# Side-chain replacements in a minibinder against a HicB family protein

The surface that this 89-residue minibinder covered on its target, a HicB family protein, had two parts: the face of a set of strands, and neighbouring helices that mixed hydrophobic and acidic side chains. All structures here were modelled, and every reported effect on binding came from a calculation rather than an experiment.

Target sequence: MRDTAAVIHRNGQGSPDYVIVLTFEFSQESNQWVGLCLELGTSTFGDTLEQTRLELQEAVELQLNEVERLGYIEDYLAENHVRAVPIDAVTTSGFAVAGDIR

Starting binder sequence: SERLRRRLFRVAQEIVRQVFRIVRRSEKRNKAKRKVKKYGFTELVDAEDEEEFEELLEEFVEEIREELDEEQREEVDEIIEEALEEVLR

Co-folded model of the target and the binder:
């Protein structure tokens, strides 16, 4: 099962905000769910789909926050072929947005 | 240097990714998952140089092994050994 996920990148002064668009894939294994972000390789697992989705979202946000702190978020997104869309050009209905990175 | 920190980050991410595949099969998988999140996602990925990386990795391994059986510990050891070879090159 595949879903689109979004992370809002909120820039400081002088730079526009944008939405980082990701693909989450979920599969059920025996008594657990496994979640994978296809672009970034991030994964987790949980007892329910909802728990697994929330934890996967949290994990990708932490990962992207670290890349931002290392100062190469734009190169990182390009290297992993991740789509980024200016926030004013995106209707956020239909996306799961749990937080932002800076 | 920035190149070293980026390399260490990539190796840490790969370690965490591979360890999750082992941890989800553990009888103590939920506790192991919380440790991977704390020692891996929060601490190991933030290492700034090789010395800090080795210290954080040792702590990560010590903590994770407590929640694993002998076979799973061997699988983790292989992951760590391969990752250290990559960092030390």
């Amino acid at each position: 099962m595949r879903d689109t996920a979004a992370v809002i990148h909120r820039n400081g002064q002088g730079s526009p905000d944008y939405v980082i668009v990701l693909t989450f894939e979920f599969s059920q294994e025996s008594n657990q769910w496994v979640g994978l972000c296809l672009e970034l390789g991030t994964s987790t697992f949980g007892d329910t789909l909802e728990q697994t989705r929330l934890e996967l979202q949290e994990a990708v946000e932490l990962q992207l926050n670290e890349v931002e702190r290392l100062g190469y978020i734009e190169d990182y997104l390009a290297e992993n072929h991740v789509r980024a869309v200016p926030i004013d050009a995106v209707t956020t209905s239909g996306f799961a947005v749990a937080g932002d990175i800076r | 240097s920035e190149r070293l920190r980026r390399r260490l980050f990539r190796v840490a991410q790969e370690i965490v990714r591979q360890v999750f595949r082992i941890v989800r099969r553990s009888e103590k998988r939920n506790k192991a998952k919380r440790k991977v999140k704390k020692y891996g996602f929060t601490e190991l990925v933030d290492a700034e140089d090789e010395e800090e990386f080795e210290e954080l990795l040792e702590e990560f391994v010590e903590e994770i092994r407590e929640e694993l059986d002998e076979e799973q510990r061997e699988e983790v050891d292989e992951i760590i050994e391969e990752a250290l070879e990559e960092v030390l090159r």

In the starting model, binder helix 1 ran from the target's L70 and Y72 across to its strand residue F45. Binder helix 2 lay against the target's F45, E55, E58, A59 and R69. Each mutant was made from the current lead, initially the starting design, and compared with it. Replacements always refer to the binder.

## 1. R6M, R24L and D46Y

Together, R6M, R24L and D46Y were predicted to impair binding. In helix 1, L24 still lay against the target's V34 and F45 but lacked the arginine's salt bridge to E29 and backbone hydrogen bond with Q32, while M6 added contact with target Y76. In helix 2, Y46 traded a salt bridge with target R69 for a hydrogen bond to E66. The binder shifted, and no single replacement could be blamed.

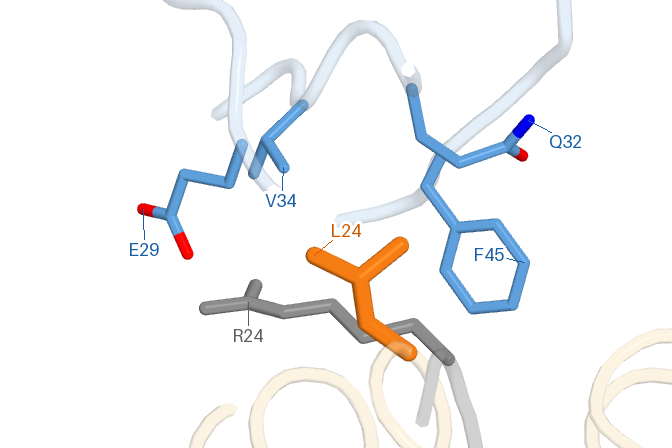
R24L beside target E29, Q32, V34 and F45, with the old side chain gray, the new one orange and target residues blue. In every panel, a dashed line is a polar contact in that particular model; the text goes by what most predictions agree on, which may be fewer bonds.

## 2. R10Q

R10Q was predicted to be neutral. The helix 1 arginine only grazed the target's Y72, and glutamine did little more with Y72 and E79, so there was probably little to lose. The starting design remained the lead.

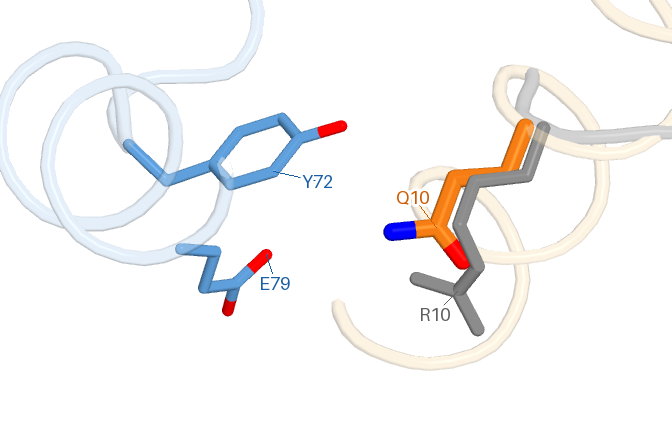
R10Q with the target's Y72 and E79.

## 3. R6L, F9R and K37H

Predicted binding was far weaker with R6L, F9R and K37H, and the complex could not be modelled reliably. Binder F9 had rested on the target's E66, V67 and L70, a partly hydrophobic site where arginine might fit poorly. However, the mutant also altered the residue touching target Y72 and removed the lysine paired with target E58, so the cause stayed unresolved.

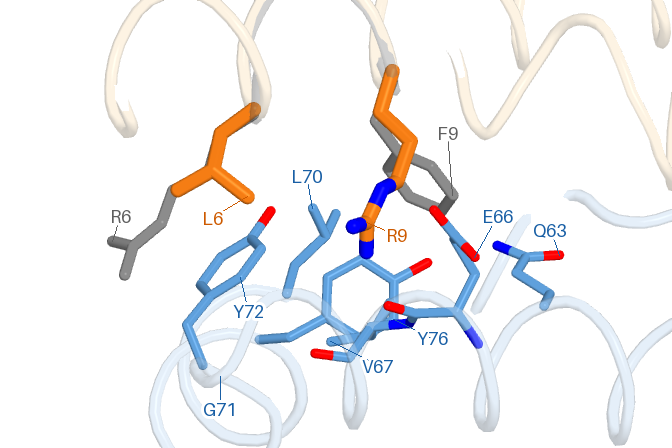
F9R and R6L, laid onto the earlier pose, near target V67, L70 and Y72.

## 4. R6Y

R6Y was expected to enhance affinity. The arginine in helix 1 had leaned on target Y72; tyrosine kept that contact, reached Y76 and hydrogen-bonded to E79. Binder R10 also settled against target Y76. A ring with a polar tip probably suited this patch of aromatics beside a carboxylate. The mutant became the current lead.

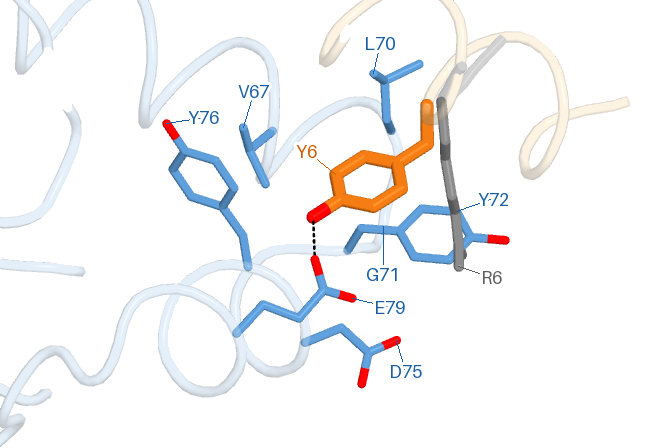
R6Y among target residues including Y72, Y76 and E79.

## 5. V76L

Predicted affinity was essentially unchanged by V76L. Neither valine nor leucine at this helix 4 position made lasting contact with the target, which probably explained the indifference. The replacement was not kept.

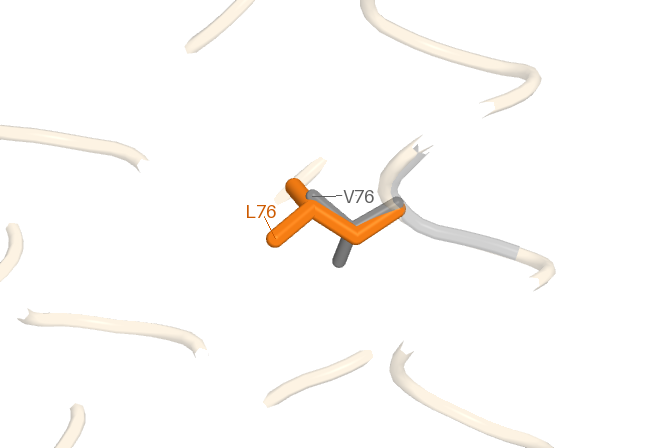
V76L, with no target residue near enough to be drawn.

## 6. V23N

V23N was predicted to be strongly deleterious, leaving no dependable model of the complex. The valine in helix 1 had sat against the target's F45. An amide there would probably give up its hydrogen bonds to water with little in return from the ring, and asparagine is also a poor helix former.

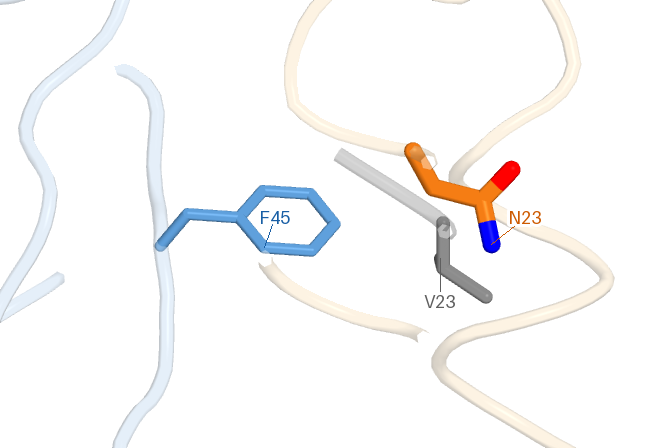
V23N, laid onto the earlier pose, next to target F45.

## 7. F20A

Predicted affinity decreased with F20A. The phenylalanine, about a turn from V23 in binder helix 1, had also pressed on the target's F45, whereas alanine only brushed S43 and F45. A methyl group was apparently too small to cover the ring.

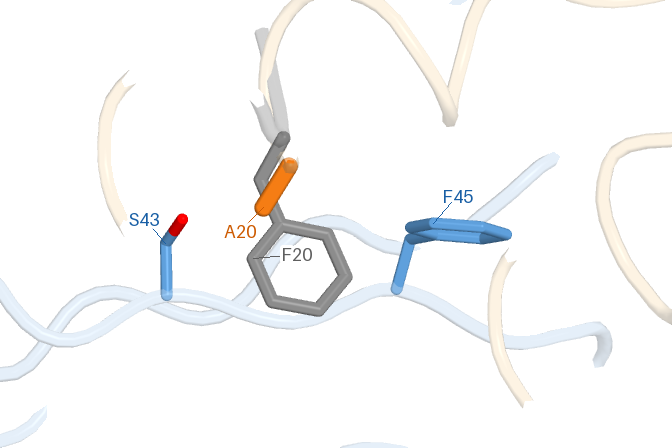
F20A with the target's S43 and F45.

## 8. K33M

K33M was expected to reduce affinity. The helix 2 lysine had lain along target F45, hydrogen-bonded to its backbone and formed a salt bridge with E55. Methionine touched V34 and F45 but made neither polar link, and the binder moved, pulling its F20 off F45. The charged tip probably helped fix the binder's position.

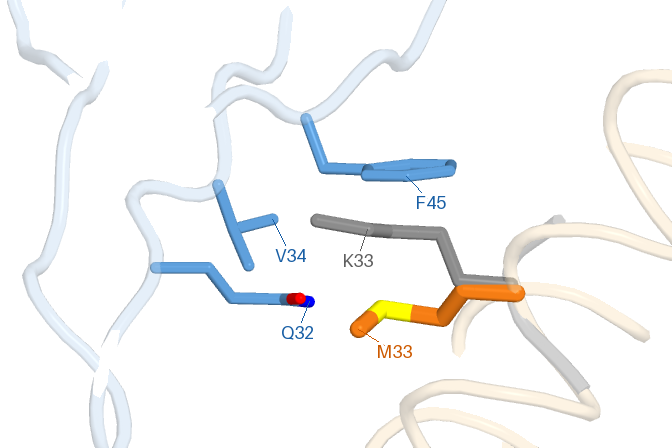
K33M near target Q32, V34 and F45, with the old binder laid onto the new pose.

## 9. F9Y, Q13M and R29V

Combining F9Y, Q13M and R29V made predicted binding much weaker. Y9 hydrogen-bonded to target Q63 but left E66 and L70, and M13 lost the glutamine's hydrogen bond to target Y76. At binder position 29, in helix 2, valine kept none of the arginine's contacts with target Q32 and F45. The pose changed, and binder F20 and V23 came away from F45. This mutant alone could not apportion the loss.

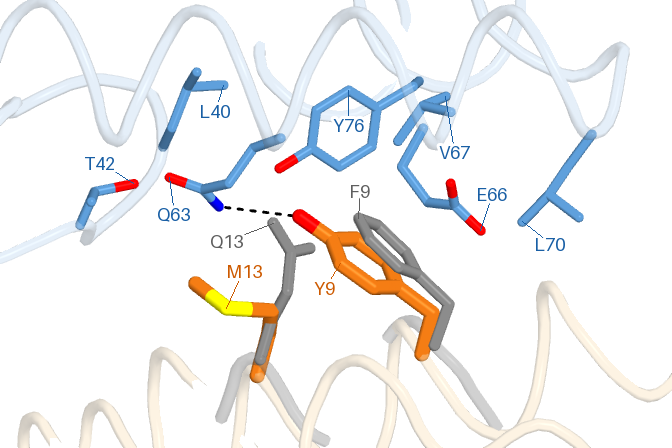
F9Y and Q13M near target Q63, V67, L70 and Y76.

## 10. F20L, K33R and F41I

F20L, K33R and F41I together were predicted to improve binding. L20 maintained the contact with target F45. R33 retained the lysine's backbone hydrogen bond and salt bridge and also packed against target E55, perhaps through its longer reach. I41, in helix 2, met target L62 instead of A59. Nearby, binder R29 switched its hydrogen bond from target Q32 to the N31 backbone, and binder N30 bonded to target D47. The gain could not be assigned to any one replacement, and all three passed into the new lead.

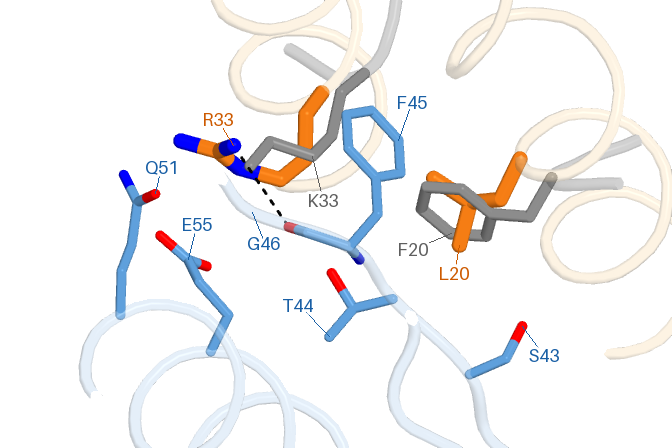
K33R and F20L beside target S43, F45 and E55.

## 11. R5F

Predicted binding was weaker with R5F. The helix 1 arginine had touched target L70 while lying close to the like-charged R69. Phenylalanine removed that pairing and contacted both L70 and Y72, but binder Y6 lost its hold on target Y72 and E79. The new ring may have competed with its neighbour for the same patch.

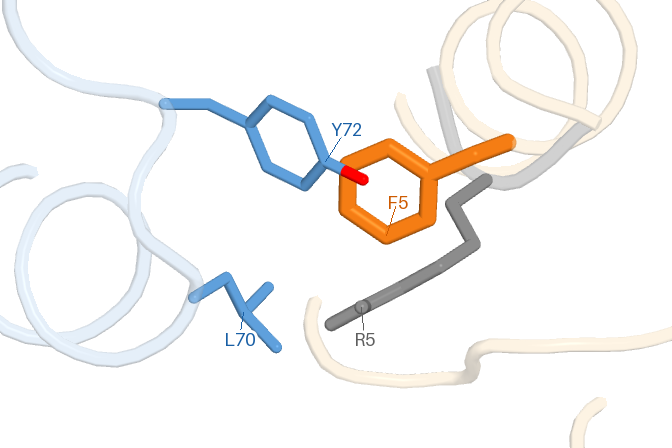
R5F with target L70 and Y72, the old binder laid onto the new pose.

## 12. R5F, T42V and Q72L

Predicted affinity decreased when R5F was joined by T42V and Q72L. Binder V42, in helix 2, gained packing on target L62 and E66, while L72 in helix 4 stayed clear of the target. F5 again took target Y72, and binder Y6 lost Y72, Y76 and E79, suggesting the same competition.

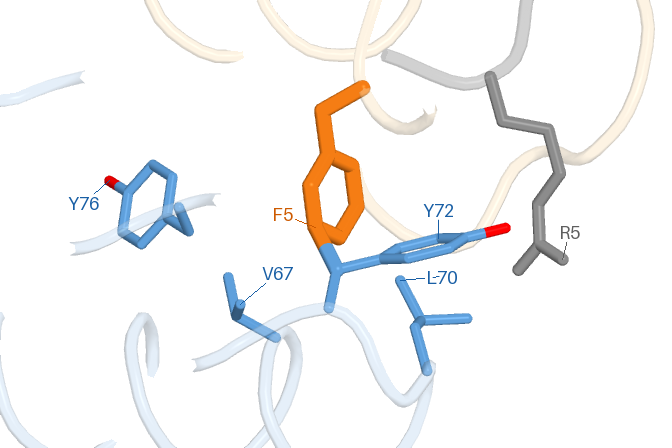
R5F near target V67, L70, Y72 and Y76, the old binder laid onto the new pose.

## 13. K37I

K37I was expected to reduce affinity sharply. In the current lead, this helix 2 lysine formed salt bridges with the target's E55 and E58. Isoleucine, short and uncharged, only skimmed S43, A59 and L62. Losing the charge pairing on this acidic helix was the likely cause.

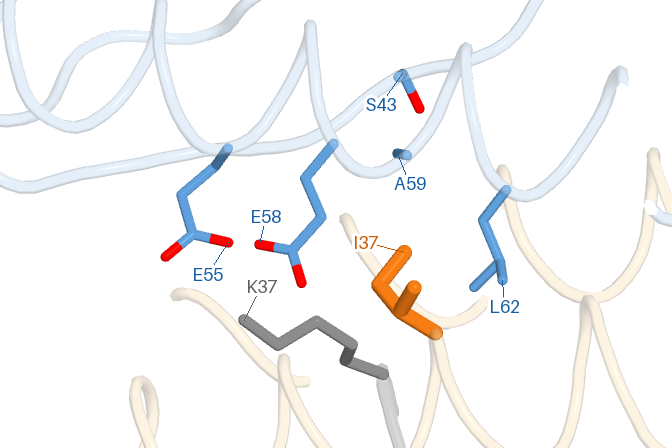
K37I with target S43, E55, E58, A59 and L62.

## 14. R3M

R3M left predicted binding about the same. Arginine and methionine, near the start of helix 1, both had only marginal contact with the target's Y72, so the charge seemed to matter little. The lead was unchanged.

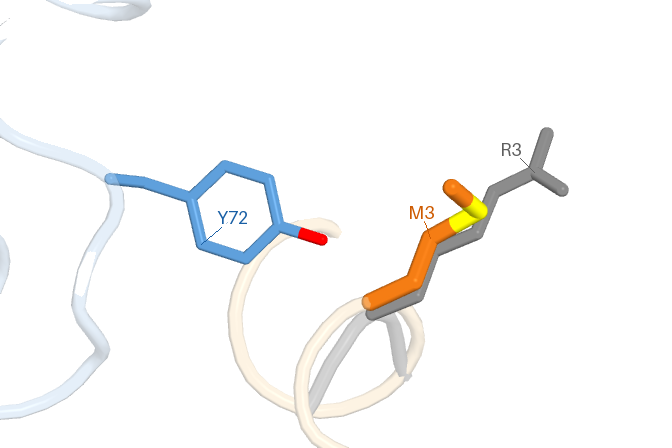
R3M beside target Y72.

## 15. R5F, Y39M and L56V

The combination of R5F, Y39M and L56V was predicted to be deleterious. Binder positions 39 (helix 2) and 56 (helix 3) had no persistent target contact before or after. F5 lay on target L70 and Y72, and binder Y6 once more lost Y72 and E79. This resembled R5F alone, although effects from the other replacements could not be excluded.

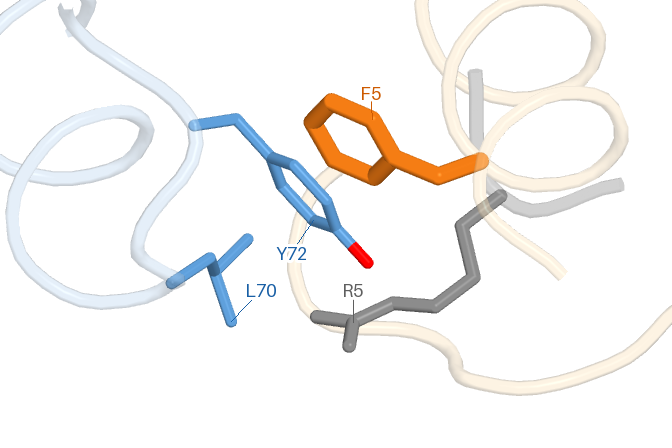
R5F against target L70 and Y72, the old binder laid onto the new pose.

## 16. R29L

R29L was predicted to impair binding severely. The binder's arginine had lain on target F45, hydrogen-bonded to the N31 backbone and paired with D47. Leucine held none of these, and as the binder shifted, its L20 and V23 left F45. The arginine probably anchored this end of the interface.

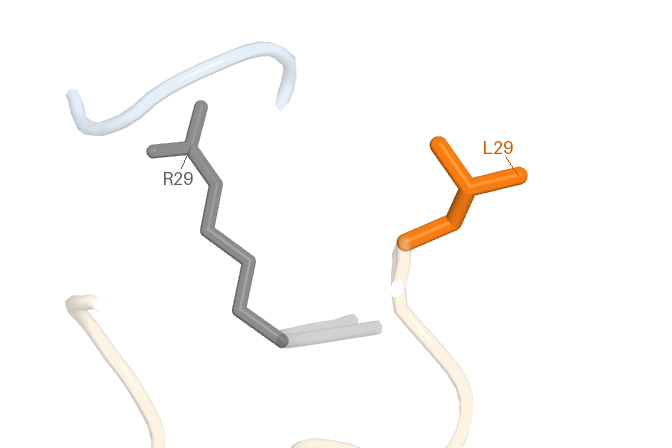
R29L, with the old binder laid onto the new pose and no target residue close enough to be drawn.

## 17. R29V

Predicted affinity also fell steeply with R29V. Valine likewise lost the links to target N31, F45 and D47, this time without a notable change of pose. That pointed to the arginine's own contacts, and suggested that R29V could have accounted for much of the loss in mutant 9.

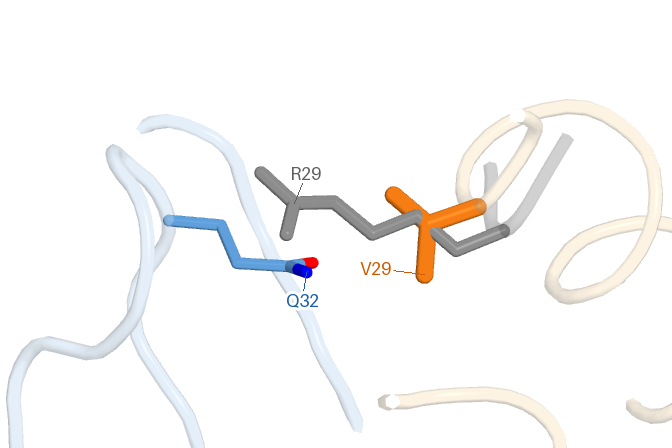
R29V near target Q32, the old binder laid onto the new pose.

## 18. L20F, R29M and R33F

With L20F, R29M and R33F, predicted binding was far weaker. Binder M29 touched target E29 and Q32 instead of N31, F45 and D47. F33 still met target F45 but lost the backbone hydrogen bond and the E55 salt bridge, and F20 lay on target V34 and S43 in a shifted pose. Removing both arginines was a plausible cause, though the replacements were not separated.

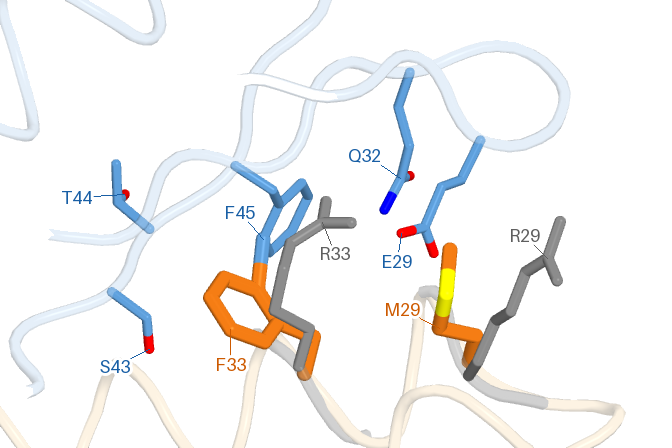
R33F and R29M near target E29, Q32 and F45, the old binder laid onto the new pose.

## The final design and what the target favored

The best design was mutant 10, carrying R6Y, F20L, K33R and F41I. Its interface was modelled with confidence, and its predicted binding was much stronger than that of the starting design.

Final binder sequence: SERLRYRLFRVAQEIVRQVLRIVRRSEKRNKARRKVKKYGITELVDAEDEEEFEELLEEFVEEIREELDEEQREEVDEIIEEALEEVLR

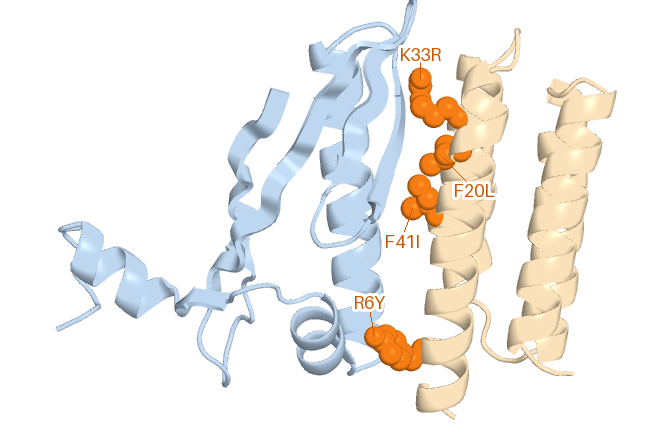
The final complex, with the target pale blue, the binder pale orange and side chains that differ from the start as orange spheres.

The predictions favored hydrophobic cover for target F45, with valine at binder position 23 and leucine or phenylalanine at 20. Around it they favored long, positively charged binder residues: arginine at 29 for target N31 and D47, arginine or lysine at 33 for the F45 backbone and E55, and lysine at 37 for E55 and E58. On the target's Y72, Y76 and E79, they favored tyrosine at binder position 6. Binder F9, on target V67 and L70, and binder R24, on target E29 and Q32, also carried the modelled interface, but were replaced only in combinations.

The predictions argued against hydrophobic replacements at binder positions 29, 33 and 37, asparagine at 23, alanine at 20, and a phenylalanine at 5 that could displace Y6.